Q: How does a nanobody grip a site that is partly a greasy helix and partly a strand whose backbone needs hydrogen-bond partners? The target is a DUF6686 family protein from Fulvivirga.

Target: MNCNIETLIVTKNGAITQCRDCQRIGFTFKNLLIGFDPDQFVGFGRFLSRINFEKHCIRHSAKPPYLIINTCHHDIQFALFREEFEEFRDMAQQAKLMLEVLGILGPC

Starting nanobody: QVQLQESGGGLVQAGDSLRLSCAASGRTESIYIQGWFRQAPGKEREFVAGIFVKTGITHYADFVKGRFTISRDNVKNTVYLQMNSLKPEDTAVYYCAAVVRTTKGGFRINYLYWGQGTQVTVSS

The two are predicted to dock like this:
Amino acid sequence: MNCNIETLIVTKNGAITQCRDCQRIGFTFKNLLIGFDPDQFVGFGRFLSRINFEKHCIRHSAKPPYLIINTCHHDIQFALFREEFEEFRDMAQQAKLMLEVLGILGPC
Amino acid sequence: QVQLQESGGGLVQAGDSLRLSCAASGRTESIYIQGWFRQAPGKEREFVAGIFVKTGITHYADFVKGRFTISRDNVKNTVYLQMNSLKPEDTAVYYCAAVVRTTKGGFRINYLYWGQGTQVTVSS
Repeated sequence: MNCNIETLIVTKNGAITQCRDCQRIGFTFKNLLIGFDPDQFVGFGRFLSRINFEKHCIRHSAKPPYLIINTCHHDIQFALFREEFEEFRDMAQQAKLMLEVLGILGPC
Repeated sequence: QVQLQESGGGLVQAGDSLRLSCAASGRTESIYIQGWFRQAPGKEREFVAGIFVKTGITHYADFVKGRFTISRDNVKNTVYLQMNSLKPEDTAVYYCAAVVRTTKGGFRINYLYWGQGTQVTVSS
């Protein structure tokens, strides 16, 4: 199990990495890791960038508003407060920009 | 740790050329790649061109189609973007970028630094 890991971004609550051997992207946020193929990752980032937290959040009297983000497994979802969502979205955007500047993502 | 300063933007006519410059300062010895992104109003920042510092290997976004050329002056730690045959759709703020790479415990860690941006406006 010798995966040559390249770290694309590290934040307070997570990291996004790529295994150079298999090209899979790992998106770790808090205690959860989700794997992507590169094109699926880019699509996910685009989806996150279009979310309006205020329009899509769930409001609960006992807790701050939170946003549900689906994963590829429909029984598993992220429940993110505003600051967590903003970090999560920004991580994906910065990792995409890093992949582009590293020459890893092909032309459109 | 690394500071980037762009220059060379301006207002030009379609078909004209411009040359952008980006000087890197600070701890520049670990710069792995220097490159350019751009961002038009209301759009996401998108990759334009990059150059690997040690090898000089370049890569370009598909929309460039040979119109832009990236080059680097290793002594000055400065990259250039020569933009020819400019089109109105090239209008954007152009940002210099640098990737600093370090290796700790066998892991490669990349940090992405940005300049303030320089406006390029191409009128029809």

A: It uses both chemistries. Its hydrophobic side chains cover target Leu97, Met98, Val101 and Leu102, while its CDR3 loop pairs with the backbone of target Thr7. Numbering is sequential along each chain, not by an antibody scheme. All structures and binding changes here are computed, not measured.

Q: Nanobody Leu112 rests against target Leu97 and Met98. What does phenylalanine in its place do?

A: Predicted binding is stronger, and this variant becomes the baseline. The ring keeps both contacts and reaches target Val101, probably covering the helix more fully.

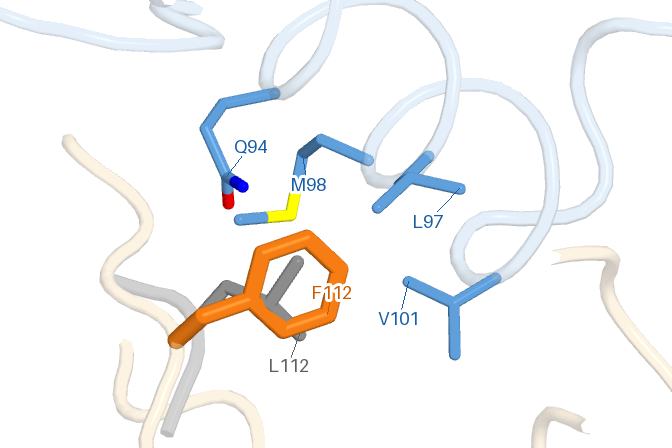
Phenylalanine (orange) in place of Leu112 (gray), with target Leu97, Met98 and Val101 (blue). Each close-up shows one of several predicted models, with close polar atoms joined by dashes; the discussion ignores those that don't recur across predictions.

Q: What about arginine in place of Ile57, isoleucine in place of Lys104 and tyrosine in place of Asn110? Only Asn110 has steady contacts, with target Glu6, Thr7 and Met98.

A: The variant scores level, so the baseline stays. Tyr110 adds target Leu102, but nanobody Arg101 loses its salt bridge to target Glu6, perhaps cancelling the gain.

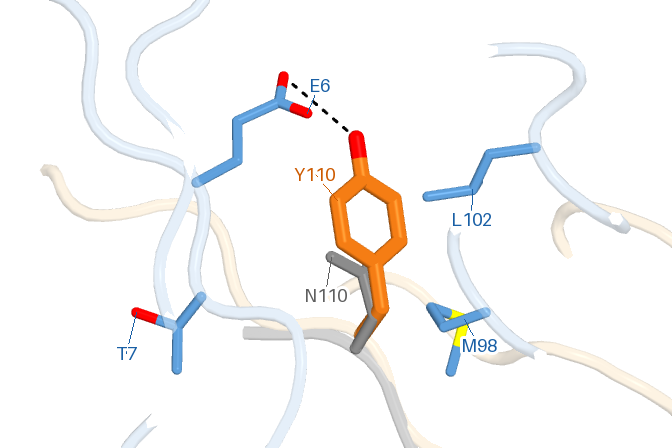
Tyrosine in place of Asn110, with target Glu6 and Leu102.

Q: And serine in place of Phe52, isoleucine in place of Val99 and arginine in place of Tyr111? Phe52 meets target Leu102, Val99 meets Met98 and Val101, and Tyr111 grazes Met98.

A: Predicted binding is about unchanged, and none is kept. Ile99 packs as valine does, while Ser52 gives up target Leu102. New contacts with target Leu105 and Gly106 may compensate.

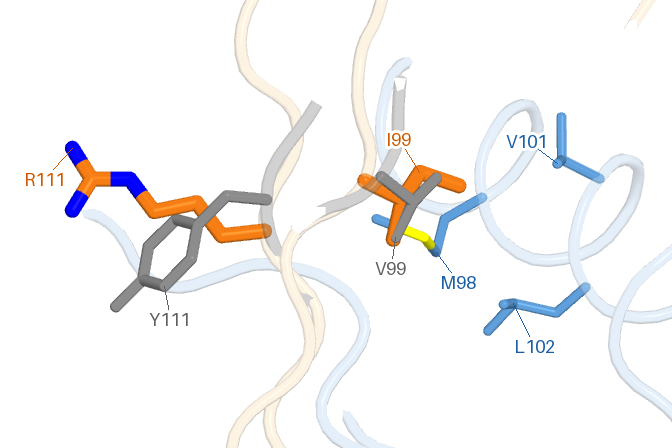
Isoleucine in place of Val99 and arginine in place of Tyr111, with target Met98 and Val101.

Q: Take arginine in place of Phe52, methionine in place of Val99 and histidine in place of Arg101, altering two helix contacts and the salt bridge to target Glu6.

A: This scores far below the baseline. No reliable bound arrangement emerges, so contacts cannot explain it.

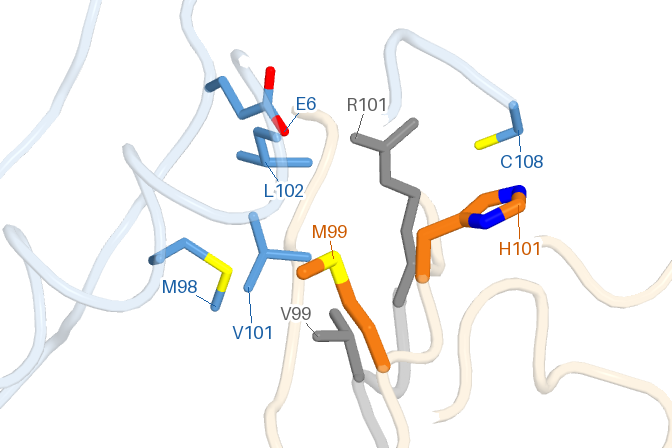
Methionine in place of Val99 and histidine in place of Arg101, with target Glu6 and Met98.

Q: What of tryptophan in place of Phe52, histidine in place of Arg108 and valine in place of Asn110? Phe52 touches target Leu102, and the others both bond to target Glu6 and Thr7.

A: Predicted binding is far weaker, and the placement is uncertain. Disturbing two strand partners together may be too much.

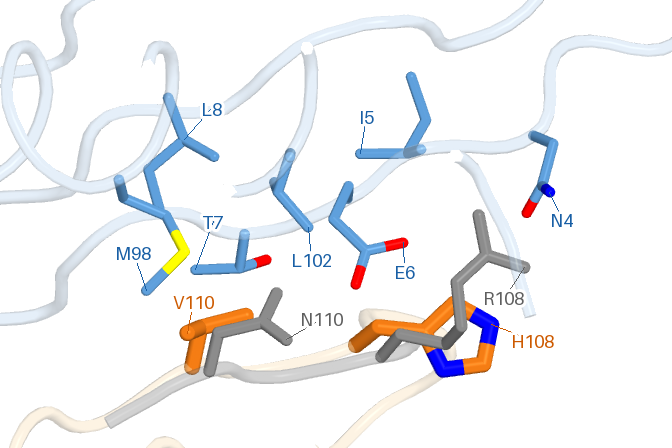
Valine in place of Asn110 and histidine in place of Arg108, with target Glu6 and Thr7.

Q: Nanobody His59 hydrogen-bonds to the backbone of target Glu100 and Val101. How about aspartate there, with lysine in place of the salt-bridging Arg101 and methionine in place of the peripheral Tyr111?

A: It comes out far behind in the prediction, without a trustworthy pose. One possible reason is that aspartate cannot donate hydrogen bonds to backbone carbonyls.

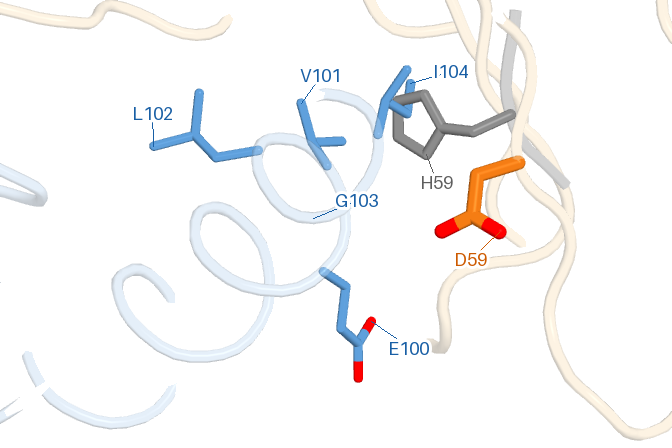
Aspartate in place of His59, with target Glu100 and Val101.

Q: Consider serine in place of both Ile33 and Asn110, and glycine in place of Phe107. Ile33 covers target Val101 and Leu102, Asn110 bonds to the strand, and Phe107 covers target Ile5.

A: The variant is predicted to bind worse. Both serines make hydrogen bonds, but the lost hydrophobic packing at 33 and 107 probably matters more.

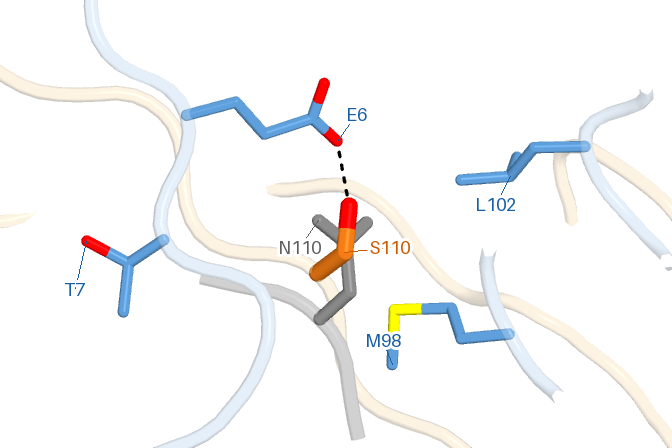
Serine in place of Asn110, with target Glu6 and Thr7.

Q: Suppose arginine in place of Ile57 and tyrosine in place of Asn110 return, now with valine in place of Ile109, which touches target Thr7.

A: That scores above the baseline and replaces it. Tyr110 again reaches target Leu102, Val109 keeps Thr7, and Arg57 has no steady partner. Only Val109 and the retained Lys104 separate this from the earlier level variant, and the contacts do not explain the difference.

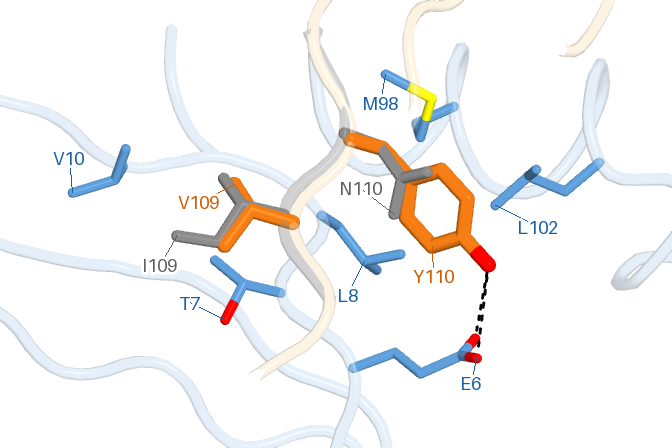
Tyrosine in place of Asn110 and valine in place of Ile109, with target Thr7 and Leu102.

Q: What about asparagine in place of both Ser30 and Phe52, and threonine in place of Tyr111? Ser30 has no steady contact, Phe52 now only brushes target Leu102, and Tyr111 grazes Met98.

A: It comes out ahead in the prediction, and all three carry forward. Asn52 hydrogen-bonds to the backbone of target Leu105, while nanobody Tyr32 and Ile33 gain packing along target Leu105 to Pro107. A smaller polar residue may suit the helix end, though no mutation is isolated.

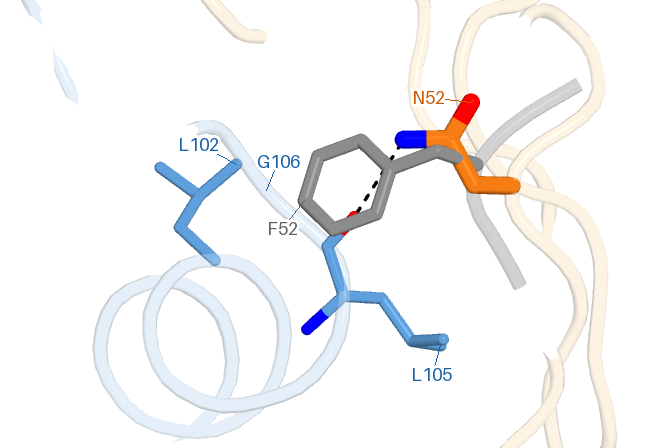
Asparagine in place of Phe52, with target Leu102, Leu105 and Gly106.

Q: Nanobody Phe112 spans target Leu97, Met98 and Val101. What happens with leucine back in its place?

A: Predicted binding is far weaker. Leucine misses Val101, and nanobody Trp114 loses its packing against target Gln94, which suggests that the ring anchors this patch.

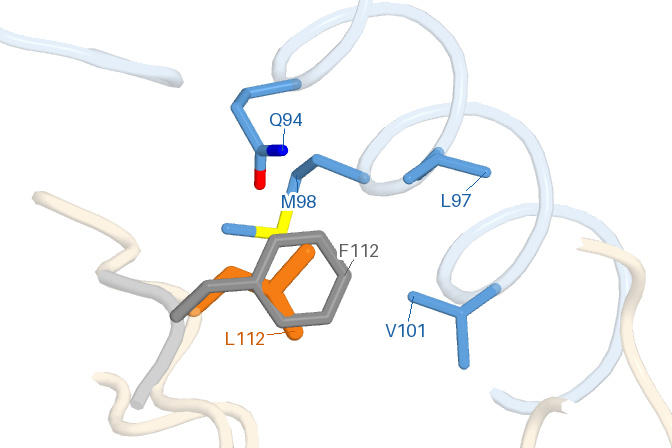
Leucine in place of Phe112, with target Gln94, Leu97, Met98 and Val101.

Q: And methionine in place of both Tyr32 and Phe107, with isoleucine in place of Tyr110? Tyr32 touches target Leu102, Gly106 and Pro107, Phe107 touches Ile5, and Tyr110 bridges strand and helix.

A: This scores far below the baseline, with no dependable pose. Removing three rings may strip away too much packing surface.

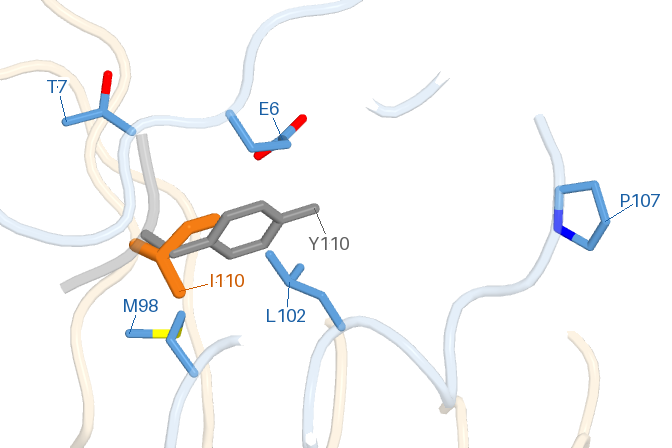
Isoleucine in place of Tyr110, with target Glu6, Met98 and Leu102.

Q: Nanobody Arg57 now bonds to the target backbone from Ile104 to Gly106. What of leucine in place of both Arg57 and Phe107, which covers target Ile5, plus histidine in place of the helix-packing Phe112?

A: It is predicted to bind far worse. Leu57 loses those bonds, Leu107 hardly reaches Ile5, and His112 trades target Leu97 and Val101 for Ile9 and Gln94. A polar ring probably suits that greasy patch poorly.

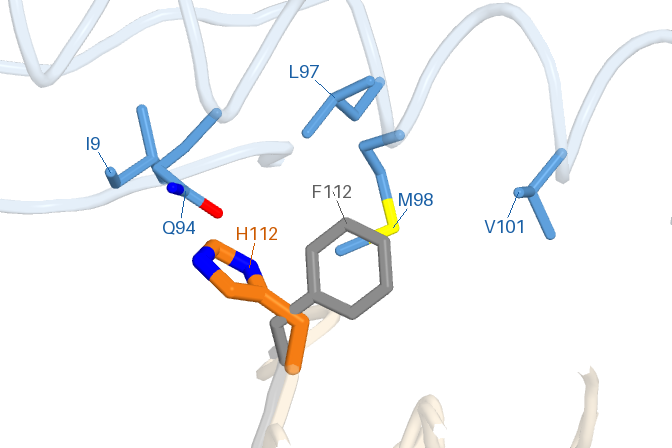
Histidine in place of Phe112, with target Ile9, Gln94 and Met98.

Q: Take methionine in place of Asn52, leucine in place of Arg57 and serine in place of His59. The first two bond to target backbone, and His59 now lies against target Ile104 and Leu105.

A: The variant falls behind in the prediction. All three new residues touch Leu105, but the backbone bonds and position 59's contact with Ile104 vanish, which together may explain the drop.

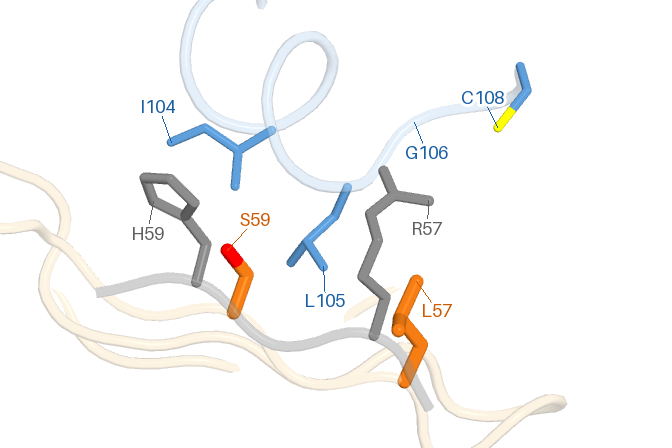
Leucine in place of Arg57 and serine in place of His59, with target Ile104 and Leu105.

Q: How about isoleucine in place of Asn52, leucine in place of Tyr110 and phenylalanine in place of Thr111? Asn52 bonds to target Leu105, Tyr110 covers Glu6, Met98 and Leu102, and Thr111 grazes Met98.

A: Predicted binding is weaker. Leu110 keeps tyrosine's partners, but Ile52 makes no steady contact and nanobody Tyr32 and Ile33 lose packing around the helix end, the likelier cause.

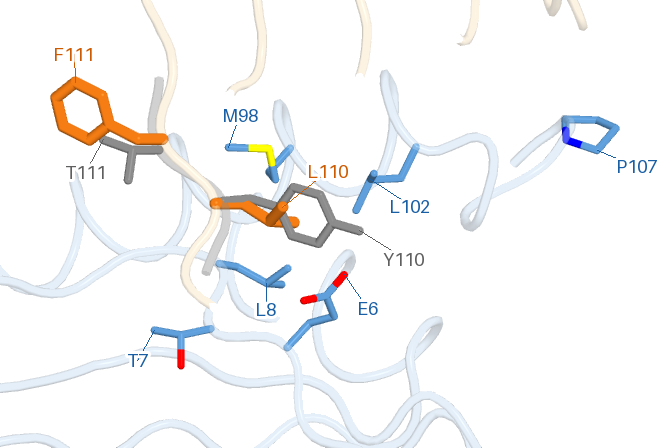
Leucine in place of Tyr110 and phenylalanine in place of Thr111, with target Met98 and Leu102.

Q: And threonine in place of Arg57, arginine in place of Phe107 and tyrosine in place of Thr111? These meet the target's helix end, Ile5 and, faintly, Met98.

A: It scores about even, and the baseline stands. Arg107 still lies against Ile5, while Thr57 loses the backbone bonds, so those appear dispensable here.

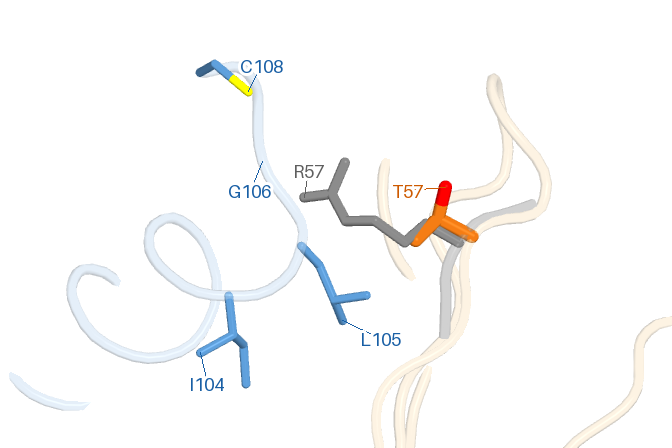
Threonine in place of Arg57, with target Ile104, Leu105 and Gly106.

Q: What does alanine do in place of Val99, which touches target Met98?

A: It is predicted to bind far worse. Alanine still touches Met98, so the contacts say little, but losing two methyl groups may leave a cavity or loosen CDR3.

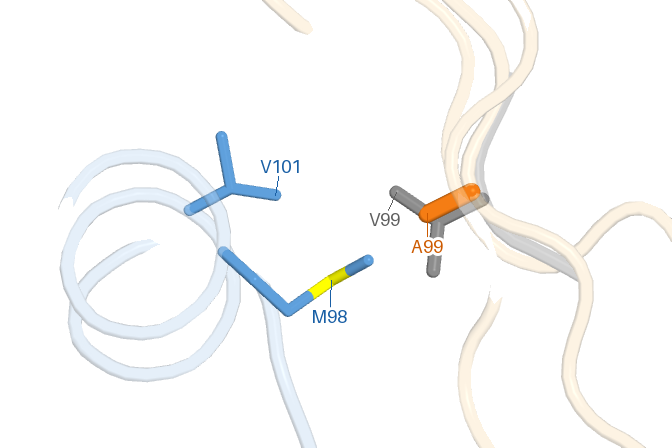
Alanine in place of Val99, with target Met98 and Val101.

Q: Consider leucine in place of Gly50, isoleucine in place of Val109 and glutamate in place of Thr111. Gly50 skims target Leu105, Val109 touches Thr7, and Thr111 grazes Met98.

A: That comes out far behind in the prediction. Leu50 reaches target Val101 and Ile104, but nanobody Phe47 loses target Leu105 and nanobody Tyr32 loses Pro107. The added bulk may displace the helix end.

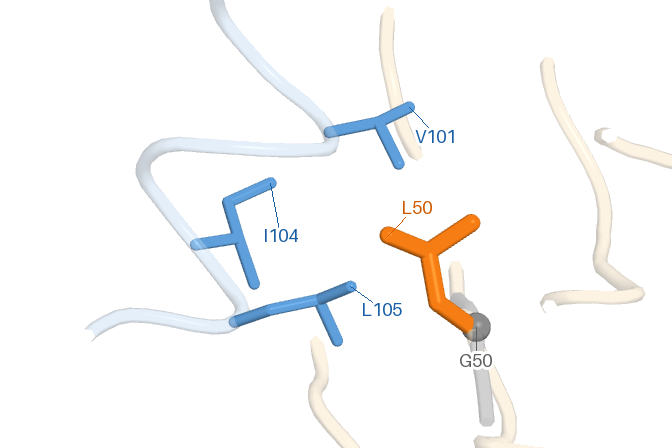
Leucine in place of Gly50, with target Val101, Ile104 and Leu105.

Q: What about asparagine in place of Gly50, leucine in place of Phe107 and valine in place of Tyr110? They sit by target Leu105, on Ile5, and between strand and helix, respectively.

A: Predicted binding is far weaker, with no credible pose. Crowding at 50 or lost reach at 110 could contribute.

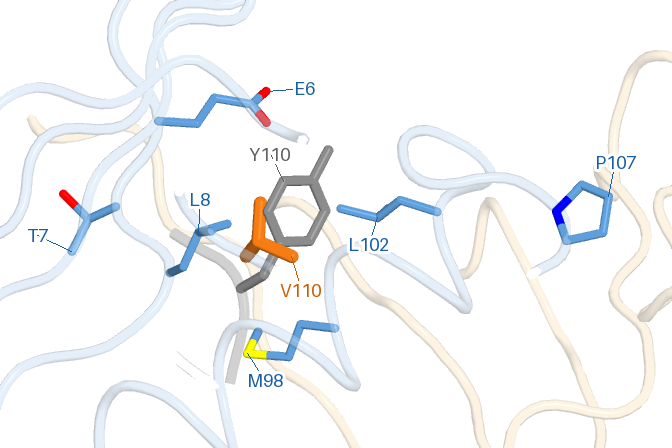
Valine in place of Tyr110, with target Glu6, Met98 and Leu102.

Q: Which design is best overall?

A: The one carrying Asn30, Asn52, Arg57, Val109, Tyr110, Thr111 and Phe112. It is predicted to bind far better than the start, with a confidently modelled interface.

Final nanobody: QVQLQESGGGLVQAGDSLRLSCAASGRTENIYIQGWFRQAPGKEREFVAGINVKTGRTHYADFVKGRFTISRDNVKNTVYLQMNSLKPEDTAVYYCAAVVRTTKGGFRVYTFYWGQGTQVTVSS

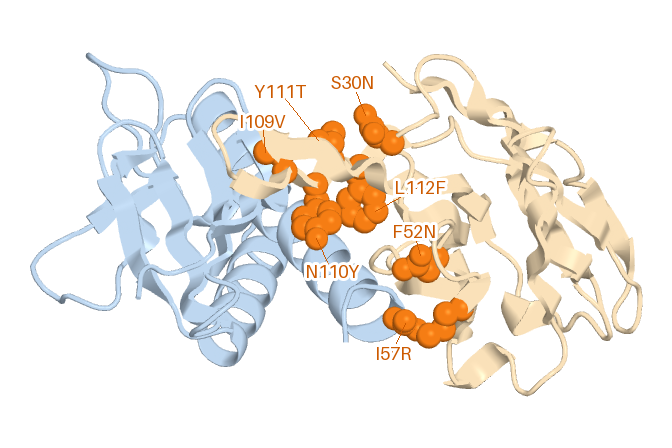
The final complex, with the target pale blue, the nanobody pale orange and its changed side chains as orange spheres.

Q: So what does this target want from a binder?

A: The predictions favor close hydrophobic packing on its helix. Single mutations give the clearest evidence, supporting phenylalanine over leucine at nanobody position 112 and valine over alanine at 99. Combined mutations suggest keeping Tyr32 and Ile33 for packing, a small hydrogen-bonding residue at 52, and Tyr110 between helix and strand, with the backbone at 108 and 110 paired to target Thr7. Positions 57 and 111 seem more tolerant. The predictions disfavor larger residues at 50, histidine at 112, and valine or isoleucine at 110, though each of those appears only alongside other mutations.